# Shaping a nanobody against ribosomal protein uS9

The target is uS9, a protein of the small ribosomal subunit of Treponema pallidum. The site is an arginine-rich surface made of strands, helices and nearby loops.

Target sequence: MKNLGIGTGRRKTAVARVCIRMGNGNVTVNRRDVGAYFPTAEQLRRVREPLFATANERRYDVIVNVYGGGLDGQAGACAHGIARALVRADASNQASLRAGGLLTRDSRMVERKKYGQRGARRRFQFSKR

Starting nanobody sequence: QVQLVESGGGLVQPGGSLRLSCAASGFSISGYEMNWYRQVPGQGLEWVTSILIGGNTHYADSVKGRFTVSRDNPKSTVSLQMNSLKPEDTGVYYCMADNLDDVLDYHWGQGTQVTVSS

A model of the two together, with the target as the first chain:
Amino acid sequence: MKNLGIGTGRRKTAVARVCIRMGNGNVTVNRRDVGAYFPTAEQLRRVREPLFATANERRYDVIVNVYGGGLDGQAGACAHGIARALVRADASNQASLRAGGLLTRDSRMVERKKYGQRGARRRFQFSKR
Amino acid sequence: QVQLVESGGGLVQPGGSLRLSCAASGFSISGYEMNWYRQVPGQGLEWVTSILIGGNTHYADSVKGRFTVSRDNPKSTVSLQMNSLKPEDTGVYYCMADNLDDVLDYHWGQGTQVTVSS
Repeated sequence: MKNLGIGTGRRKTAVARVCIRMGNGNVTVNRRDVGAYFPTAEQLRRVREPLFATANERRYDVIVNVYGGGLDGQAGACAHGIARALVRADASNQASLRAGGLLTRDSRMVERKKYGQRGARRRFQFSKR
Repeated sequence: QVQLVESGGGLVQPGGSLRLSCAASGFSISGYEMNWYRQVPGQGLEWVTSILIGGNTHYADSVKGRFTVSRDNPKSTVSLQMNSLKPEDTGVYYCMADNLDDVLDYHWGQGTQVTVSS
């Protein structure tokens, strides 16, 4: 079976390793169904958000290995990783994912001076350099 | 041109060891998270291990304690030491460089075959 896209997502200390391939819309997290892995509806909605934003809920099977952080952070990491994998699978997905803010990490983890950065338009990942 | 080339694969008996190498050319790995994936027969790619820019390492549960990843940024190489190999470790191992700040900036190697069989 050929993988179409692979992406890493991060939220706080959580890291998600995402592989996507052609399939029926199955989402697996740490070898469990996504609904069995994430107990709350909000976490599940968060994870599925990039698939919904690109109208890809049934096109792909999504395999995730996630670690670190708590379940809320892991759900965010999964969403970020799925979004990155979707862009790599099909570049046309980029516009809607960027518009939804799904390709950026959440910047609330650390308050620190990064080039005097304040606004949402600043690339906070660059400031780690 | 940008290239990642894996080497060191082969046939080994269960319980044996192999050391894989990944050599980068045309770019510096210092700005990339370096990853190993494997293609398991009949399934898609499976994440194996990652070594972050700062040197922190992470492993899939199936390989923890048996595999060790390292990077040598000046030599543009990544190594994967695989000990206590099992038949389920059989597959094609791929090195992958990932720029976490740029979704379109990533590179895959061509893979090296690892076969664990008696």

Every structure and binding outcome here comes from computation, not from measurement. Residues are numbered sequentially along each chain, not by an antibody scheme.

At the start, the binder's framework residues Y37, L45 and W108 surround target I6, and binder E33 forms salt bridges with target R10 and R17, all on the strands. The binder's third complementarity-determining loop, CDR3, lies against target R84, V87 and R88 on the helical side. Each step edits the working design, meaning the best nanobody so far.

## CDR3 between strand and helix

What does D98→E do to the starting nanobody? Predicted binding stays about the same, and the edit is not kept. The aspartate, in CDR3, forms salt bridges with target R84 and R88. Glutamate carries the same charge one carbon farther out. In a shifted pose it keeps the bridge to R88, gives up the one to R84 and hydrogen bonds to target T8, apparently an even trade.

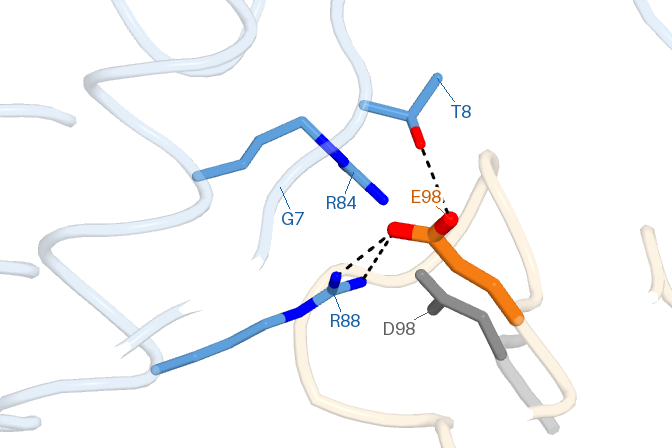
D98→E near target G7, T8, R84 and R88, with the old side chain in gray, the new one in orange and target residues in blue. These views use one predicted model apiece and draw its polar contacts as dashes; only those that persist from model to model count as bonds in the text.

How does L100→M, two residues along the loop, compare? This variant is predicted to bind far better and becomes the working design. Leucine rests against target T8 and R10 while its backbone hydrogen bonds to target R84. Methionine preserves all of this and also lies against R84. Its longer, unbranched side chain probably fits more closely along the nonpolar stems of the arginines.

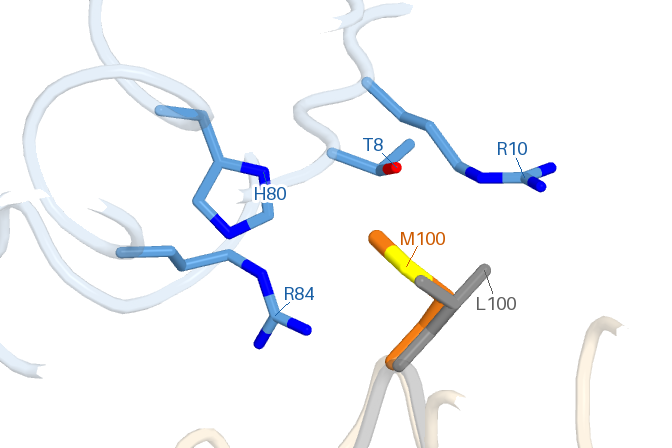
L100→M among target T8, R10, H80 and R84.

What follows from changing two CDR3 charges with D98→N + D101→R? The pair is predicted to bind far worse and is dropped. Beforehand, binder D98 pairs with target R84 and R88, and binder D101 with target R105. The variant cannot be placed reliably on the target, so its contacts are unknown. Neutralizing one acid and reversing the charge of another plausibly weakens attraction to this positive surface, though neither edit can be blamed alone.

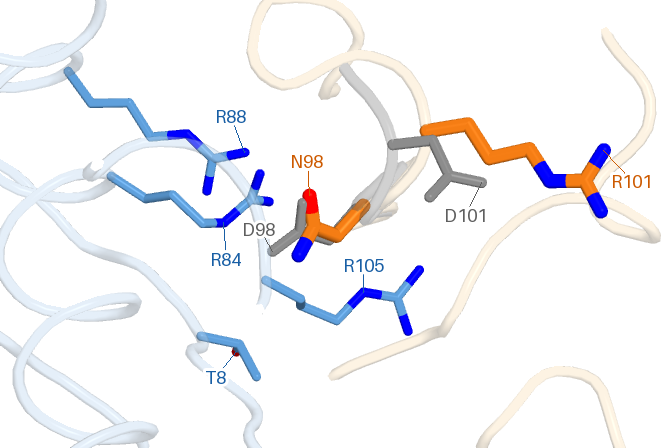
D98→N + D101→R, with the variant laid onto the earlier design's pose near target T8, R84, R88 and R105.

## CDR2 and the flanks of CDR3

What happens when S50→Y + M96→F puts aromatic rings in CDR2 and CDR3? There is little change in predicted binding, so the working design stands. Serine hydrogen bonds to target R17, whereas tyrosine leans on target R10 and hydrogen bonds to target Y67. Binder position 96 only grazes target R88 with either side chain. The pose shifts, and the binder loses the salt bridge from E33 to target R17, along with the contacts of L45 with target I6 and W47 with target Y67. Gains and losses may simply cancel.

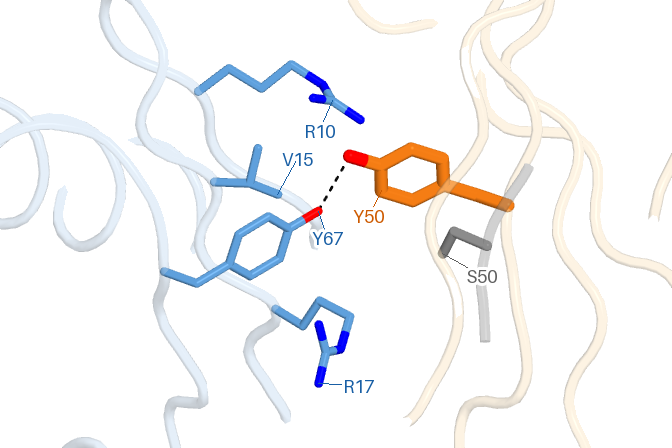
S50→Y beside target R10, V15, R17 and Y67.

How does the nanobody fare with D98→P + D102→E in CDR3? It is predicted to bind far worse, and neither edit is retained. Binder D102 has only a glancing contact with target R84 and R88, the arginines that D98 bridges. No dependable pose emerges for the variant. Proline removes the charge and constrains the backbone, making it the likelier cause, but this step does not separate the edits.

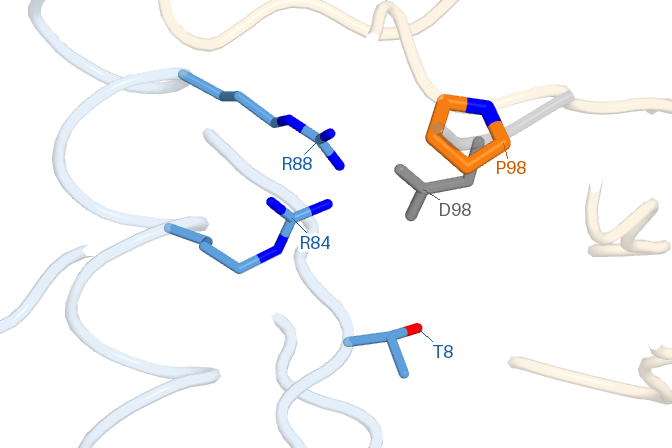
D98→P, with the variant superimposed on the earlier design's pose beside target T8, R84 and R88.

What is the effect of G54→D + L104→Y? Together they are predicted to bind worse, and both are set aside. Position 54, in CDR2, makes no lasting contact before or after. In CDR3, leucine just brushes target V87 and Q94, while tyrosine settles against both and hydrogen bonds to Q94. These added contacts do not explain the decline, which could come from either edit.

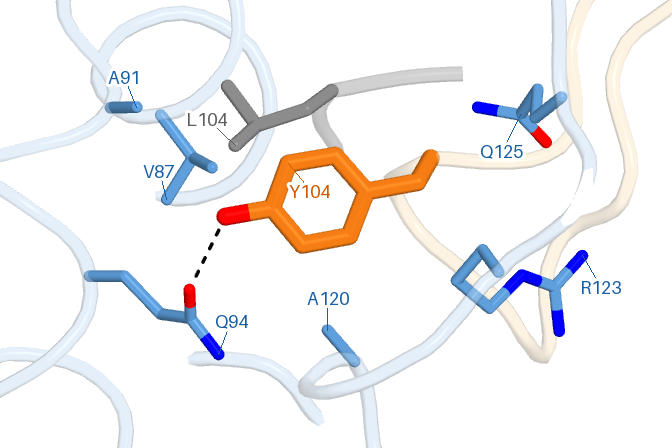
L104→Y with target V87, A91, Q94, A120, R123 and Q125.

## CDR3 along the helical side

What does trimming a side chain with V103→A do? The smaller residue is predicted to bind better, and it joins M100 in the working design. Valine touches target R84, V87 and R88, with a backbone hydrogen bond to R88. Alanine keeps that bond and stays against R84 and V87, while neighboring binder L104 now rests on V87. Less bulk may let this stretch of loop sit more comfortably on the helix.

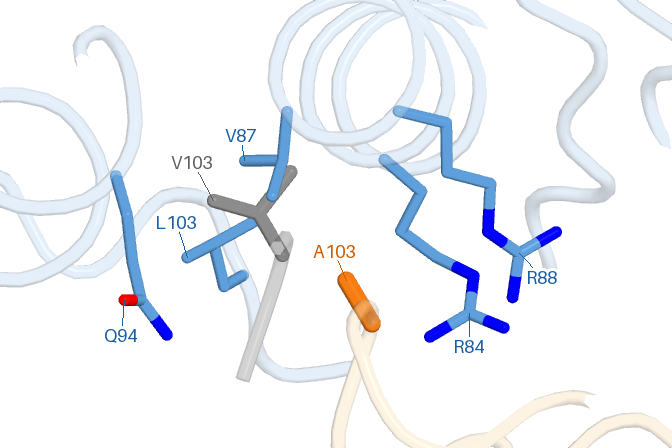
Binder V103→A beside the target's R84, V87, R88, Q94 and L103.

With that alanine in place, what comes of the reversal M100→L? Leucine is predicted to bind far worse, so methionine stays. Here methionine contacts target T8, R10, R84 and R105. Leucine retains the backbone hydrogen bond to R84 but lies against only R10 and R105. This supports the inference that methionine's reach from strand to helix matters.

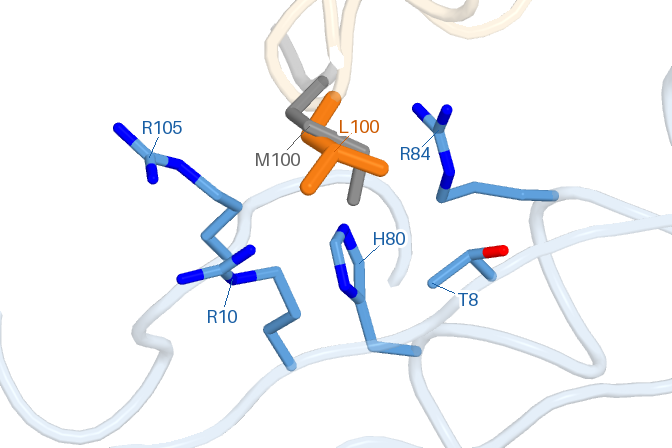
M100→L among target T8, R10, H80, R84 and R105.

How does L104→F perform as a single edit? The variant is predicted to bind worse and is not carried forward. Phenylalanine meets target V87 and Q94 just as leucine does, but binder A103 loses its contact with V87. The rigid ring may displace its neighbor while gaining no new partner itself.

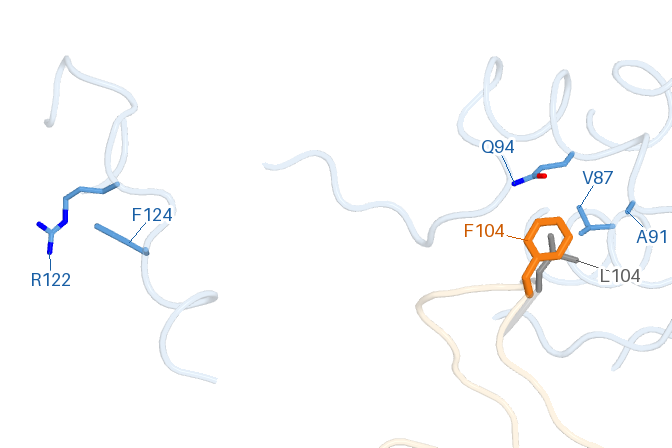
L104→F near target V87, A91, Q94, R122 and F124.

## The strand arginines and the edges of the site

Where does S50→D + L104→T lead? The combination is predicted to bind better, and both edits enter the working design. In CDR2, serine's hydrogen bond to target R17 gives way to salt bridges from aspartate to target R10 and R17. Threonine hardly reaches target V87 and Q94, where leucine sits snugly, and in the shifted pose binder L52 draws away from R10. An acid between arginines is chemically well placed, but reduced bulk at 104 may also help, so the credit belongs to the pair.

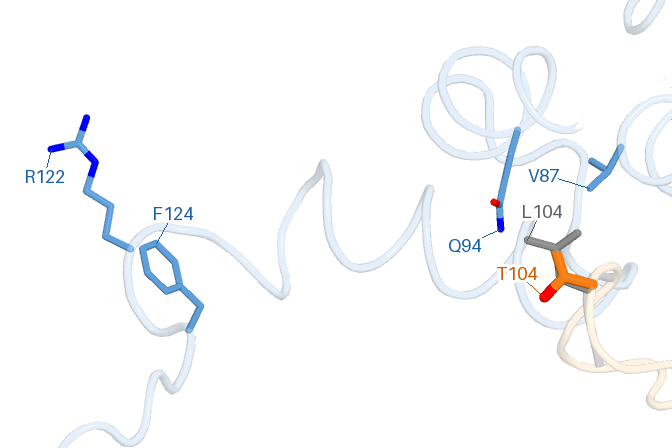
L104→T near target V87, Q94, R122 and F124.

What happens when D101→N removes a charge from CDR3? Predicted binding is essentially unchanged, and aspartate remains. In the working design, D101 no longer bridges to target R105 and only skims target R84, as does asparagine. A charge without a close partner seems to contribute little.

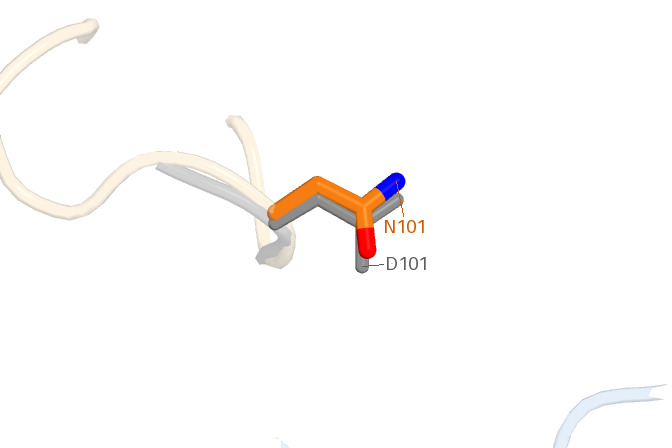
D101→N, with the old binder laid onto the new pose and no target residue close enough to draw.

How do the two phenylalanines of L52→F + Y106→F compare with the working design? They yield a nanobody predicted to bind far worse, and both are discarded. In CDR2, leucine scarcely meets target R10, while phenylalanine presses against target R10 and V15. Position 106, in CDR3, stays against target R88 without its hydroxyl. As the pose shifts, binder N35 gains a hydrogen bond to target R17 and binder H58 meets target Y67, but binder D50 loses its salt bridge to R10. That loss may outweigh the gains, although the missing hydroxyl could also matter.

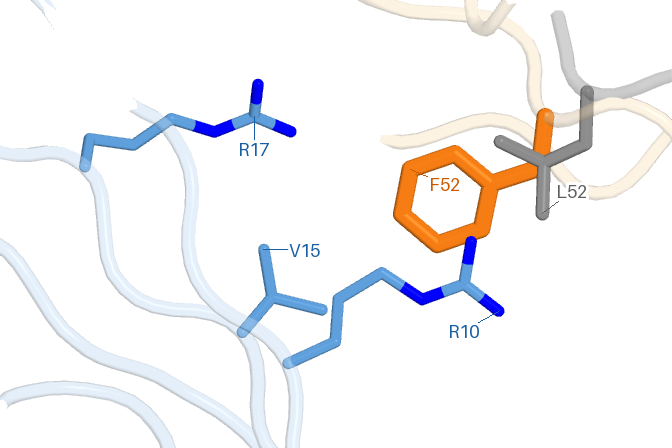
L52→F beside target R10, V15 and R17.

What about enlarging the ring with Y106→W? Tryptophan is predicted to bind worse, leaving tyrosine in place. Both lie against target R88, and tryptophan also reaches target I6. Elsewhere, binder L45 gains contact with target N3 and binder M96 with I6. The contacts offer no clear reason for the outcome, a reminder that touching more of a target need not improve the fit.

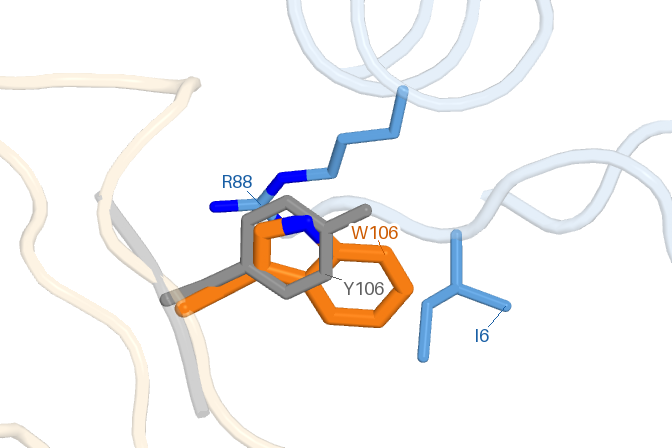
Y106→W with target I6 and R88.

## CDR3 around target R84 and R88

What does removing a side chain with N99→G do? The result is predicted to bind far worse, and asparagine is kept. Binder N99 hydrogen bonds to target R84 through its backbone, whereas glycine makes no stable contact and the pose moves. Glycine has the same backbone groups but much more freedom, so asparagine probably helps hold the loop in the shape that presents this bond.

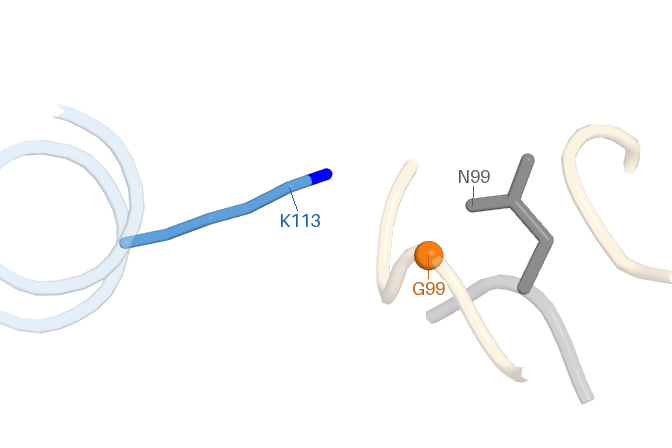
N99→G with target K113.

How does M96→Y + T104→Q, on either flank of CDR3, turn out? This pair is predicted to bind far worse, and the working design is unchanged. Both original residues make only marginal contact. Tyrosine now hydrogen bonds to target R88, and glutamine nestles against target V87 and Q94, hydrogen bonding to the latter. Binder E33 and L52 also close in on target R10. Nothing in these contacts accounts for so large a drop, and neither edit is isolated.

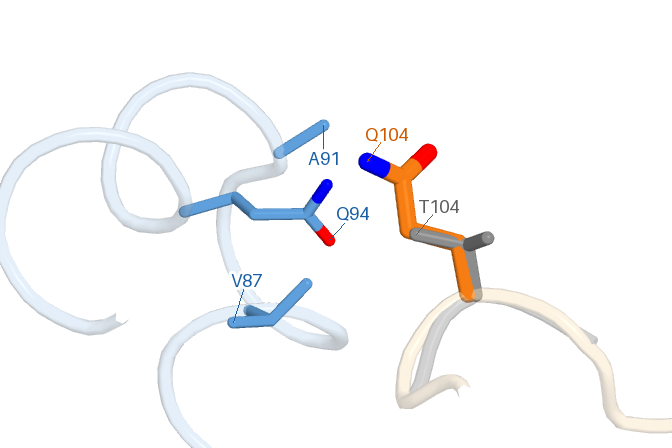
T104→Q beside target V87, A91 and Q94.

What comes of placing an acid among the arginines with M100→E? Glutamate is predicted to bind worse and is not adopted. The backbone hydrogen bond to target R84 survives a shift in pose, and a salt bridge forms with target R105, but methionine's close fit against target T8, R10 and R84 disappears. Filling this space appears to be worth more than matching the surrounding charge.

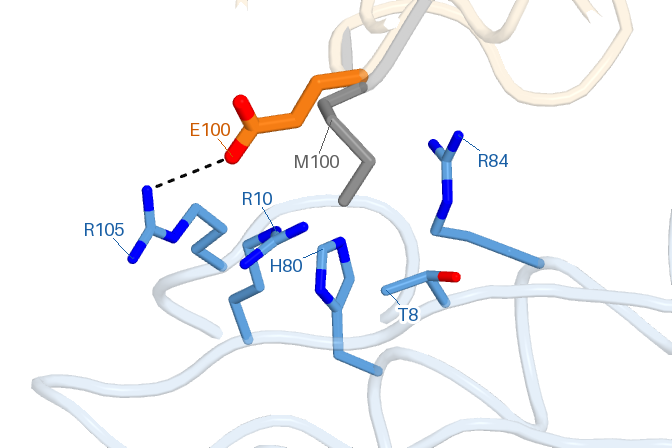
M100→E among target T8, R10, H80, R84 and R105.

And how does M100→H fare? It too is predicted to bind worse, so methionine holds its place. Histidine keeps the backbone bond to target R84 and the contact with target R10, but no longer lies against target T8 or R84. A stiff polar ring probably cannot follow the surface as a flexible nonpolar chain does.

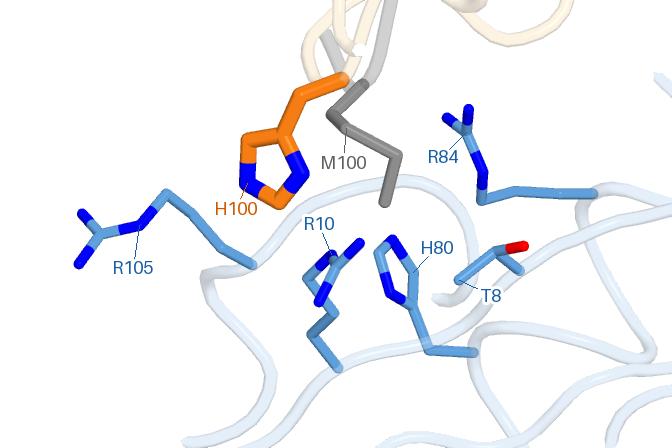
M100→H with target T8, R10, H80, R84 and R105.

What does lengthening an acid with D101→E change? The variant is predicted to bind about as well as the working design, which stays as it is. Aspartate only brushes target R84, while glutamate forms a salt bridge with target R112 in a shifted pose. Binder M100 loses its contact with target T8, which may offset the new bridge.

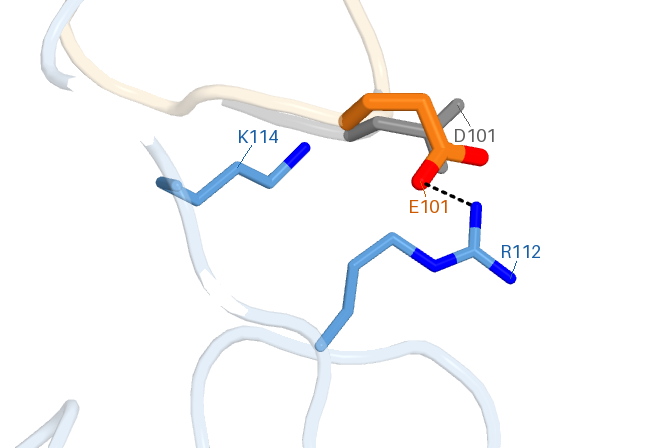
D101→E near target R112 and K114, with the old binder laid onto the new pose.

## The whole interface

The best design overall carries S50→D + L100→M + V103→A + L104→T. It is predicted to bind far better than the starting nanobody, and its interface is modelled with confidence.

Final nanobody sequence: QVQLVESGGGLVQPGGSLRLSCAASGFSISGYEMNWYRQVPGQGLEWVTDILIGGNTHYADSVKGRFTVSRDNPKSTVSLQMNSLKPEDTGVYYCMADNMDDATDYHWGQGTQVTVSS

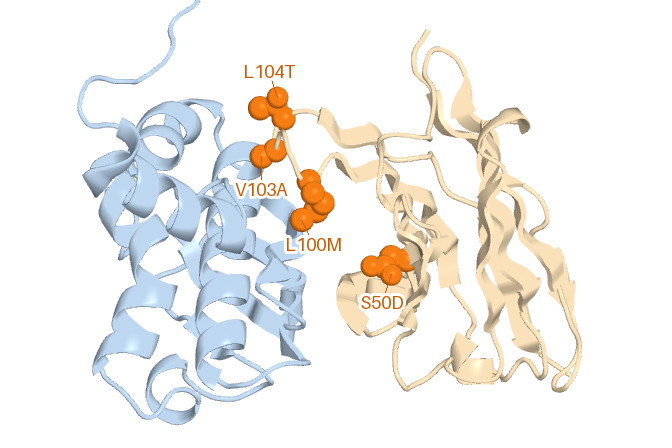
The final complex, with the target in pale blue, the binder in pale orange and side chains that differ from the start as orange spheres.

The predictions favor a binder whose acids face particular arginines. Binder E33 pairs with target R10, D50 with target R10 and R17, and D98 with target R84 and R88. Glutamate serves about equally at 98, and both paired edits that remove this acid fare far worse. The gain with D50 is seen only alongside T104. At binder position 101, aspartate, asparagine and glutamate are roughly interchangeable.

In CDR3, the predictions favor flexible, nonpolar methionine at 100, spanning target T8, R10 and R84, over leucine, glutamate or histidine. They also favor small alanine at 103 and tyrosine at 106, with backbone hydrogen bonds from binder positions 99 and 100 to target R84 and from 103 to target R88. Framework aromatics complete the modelled interface, Y37 and W108 against target I6 and W47 against target R17, although no step tests them or E33.

The predictions argue against glycine at binder position 99, a large ring at 104 and tryptophan at 106. Paired edits also suggest caution with bulk at 52, proline at 98 and positive charge in CDR3. On this target, added contacts alone are a poor guide to predicted binding, and the favored design combines well-placed acids with a CDR3 that fits closely against the helix.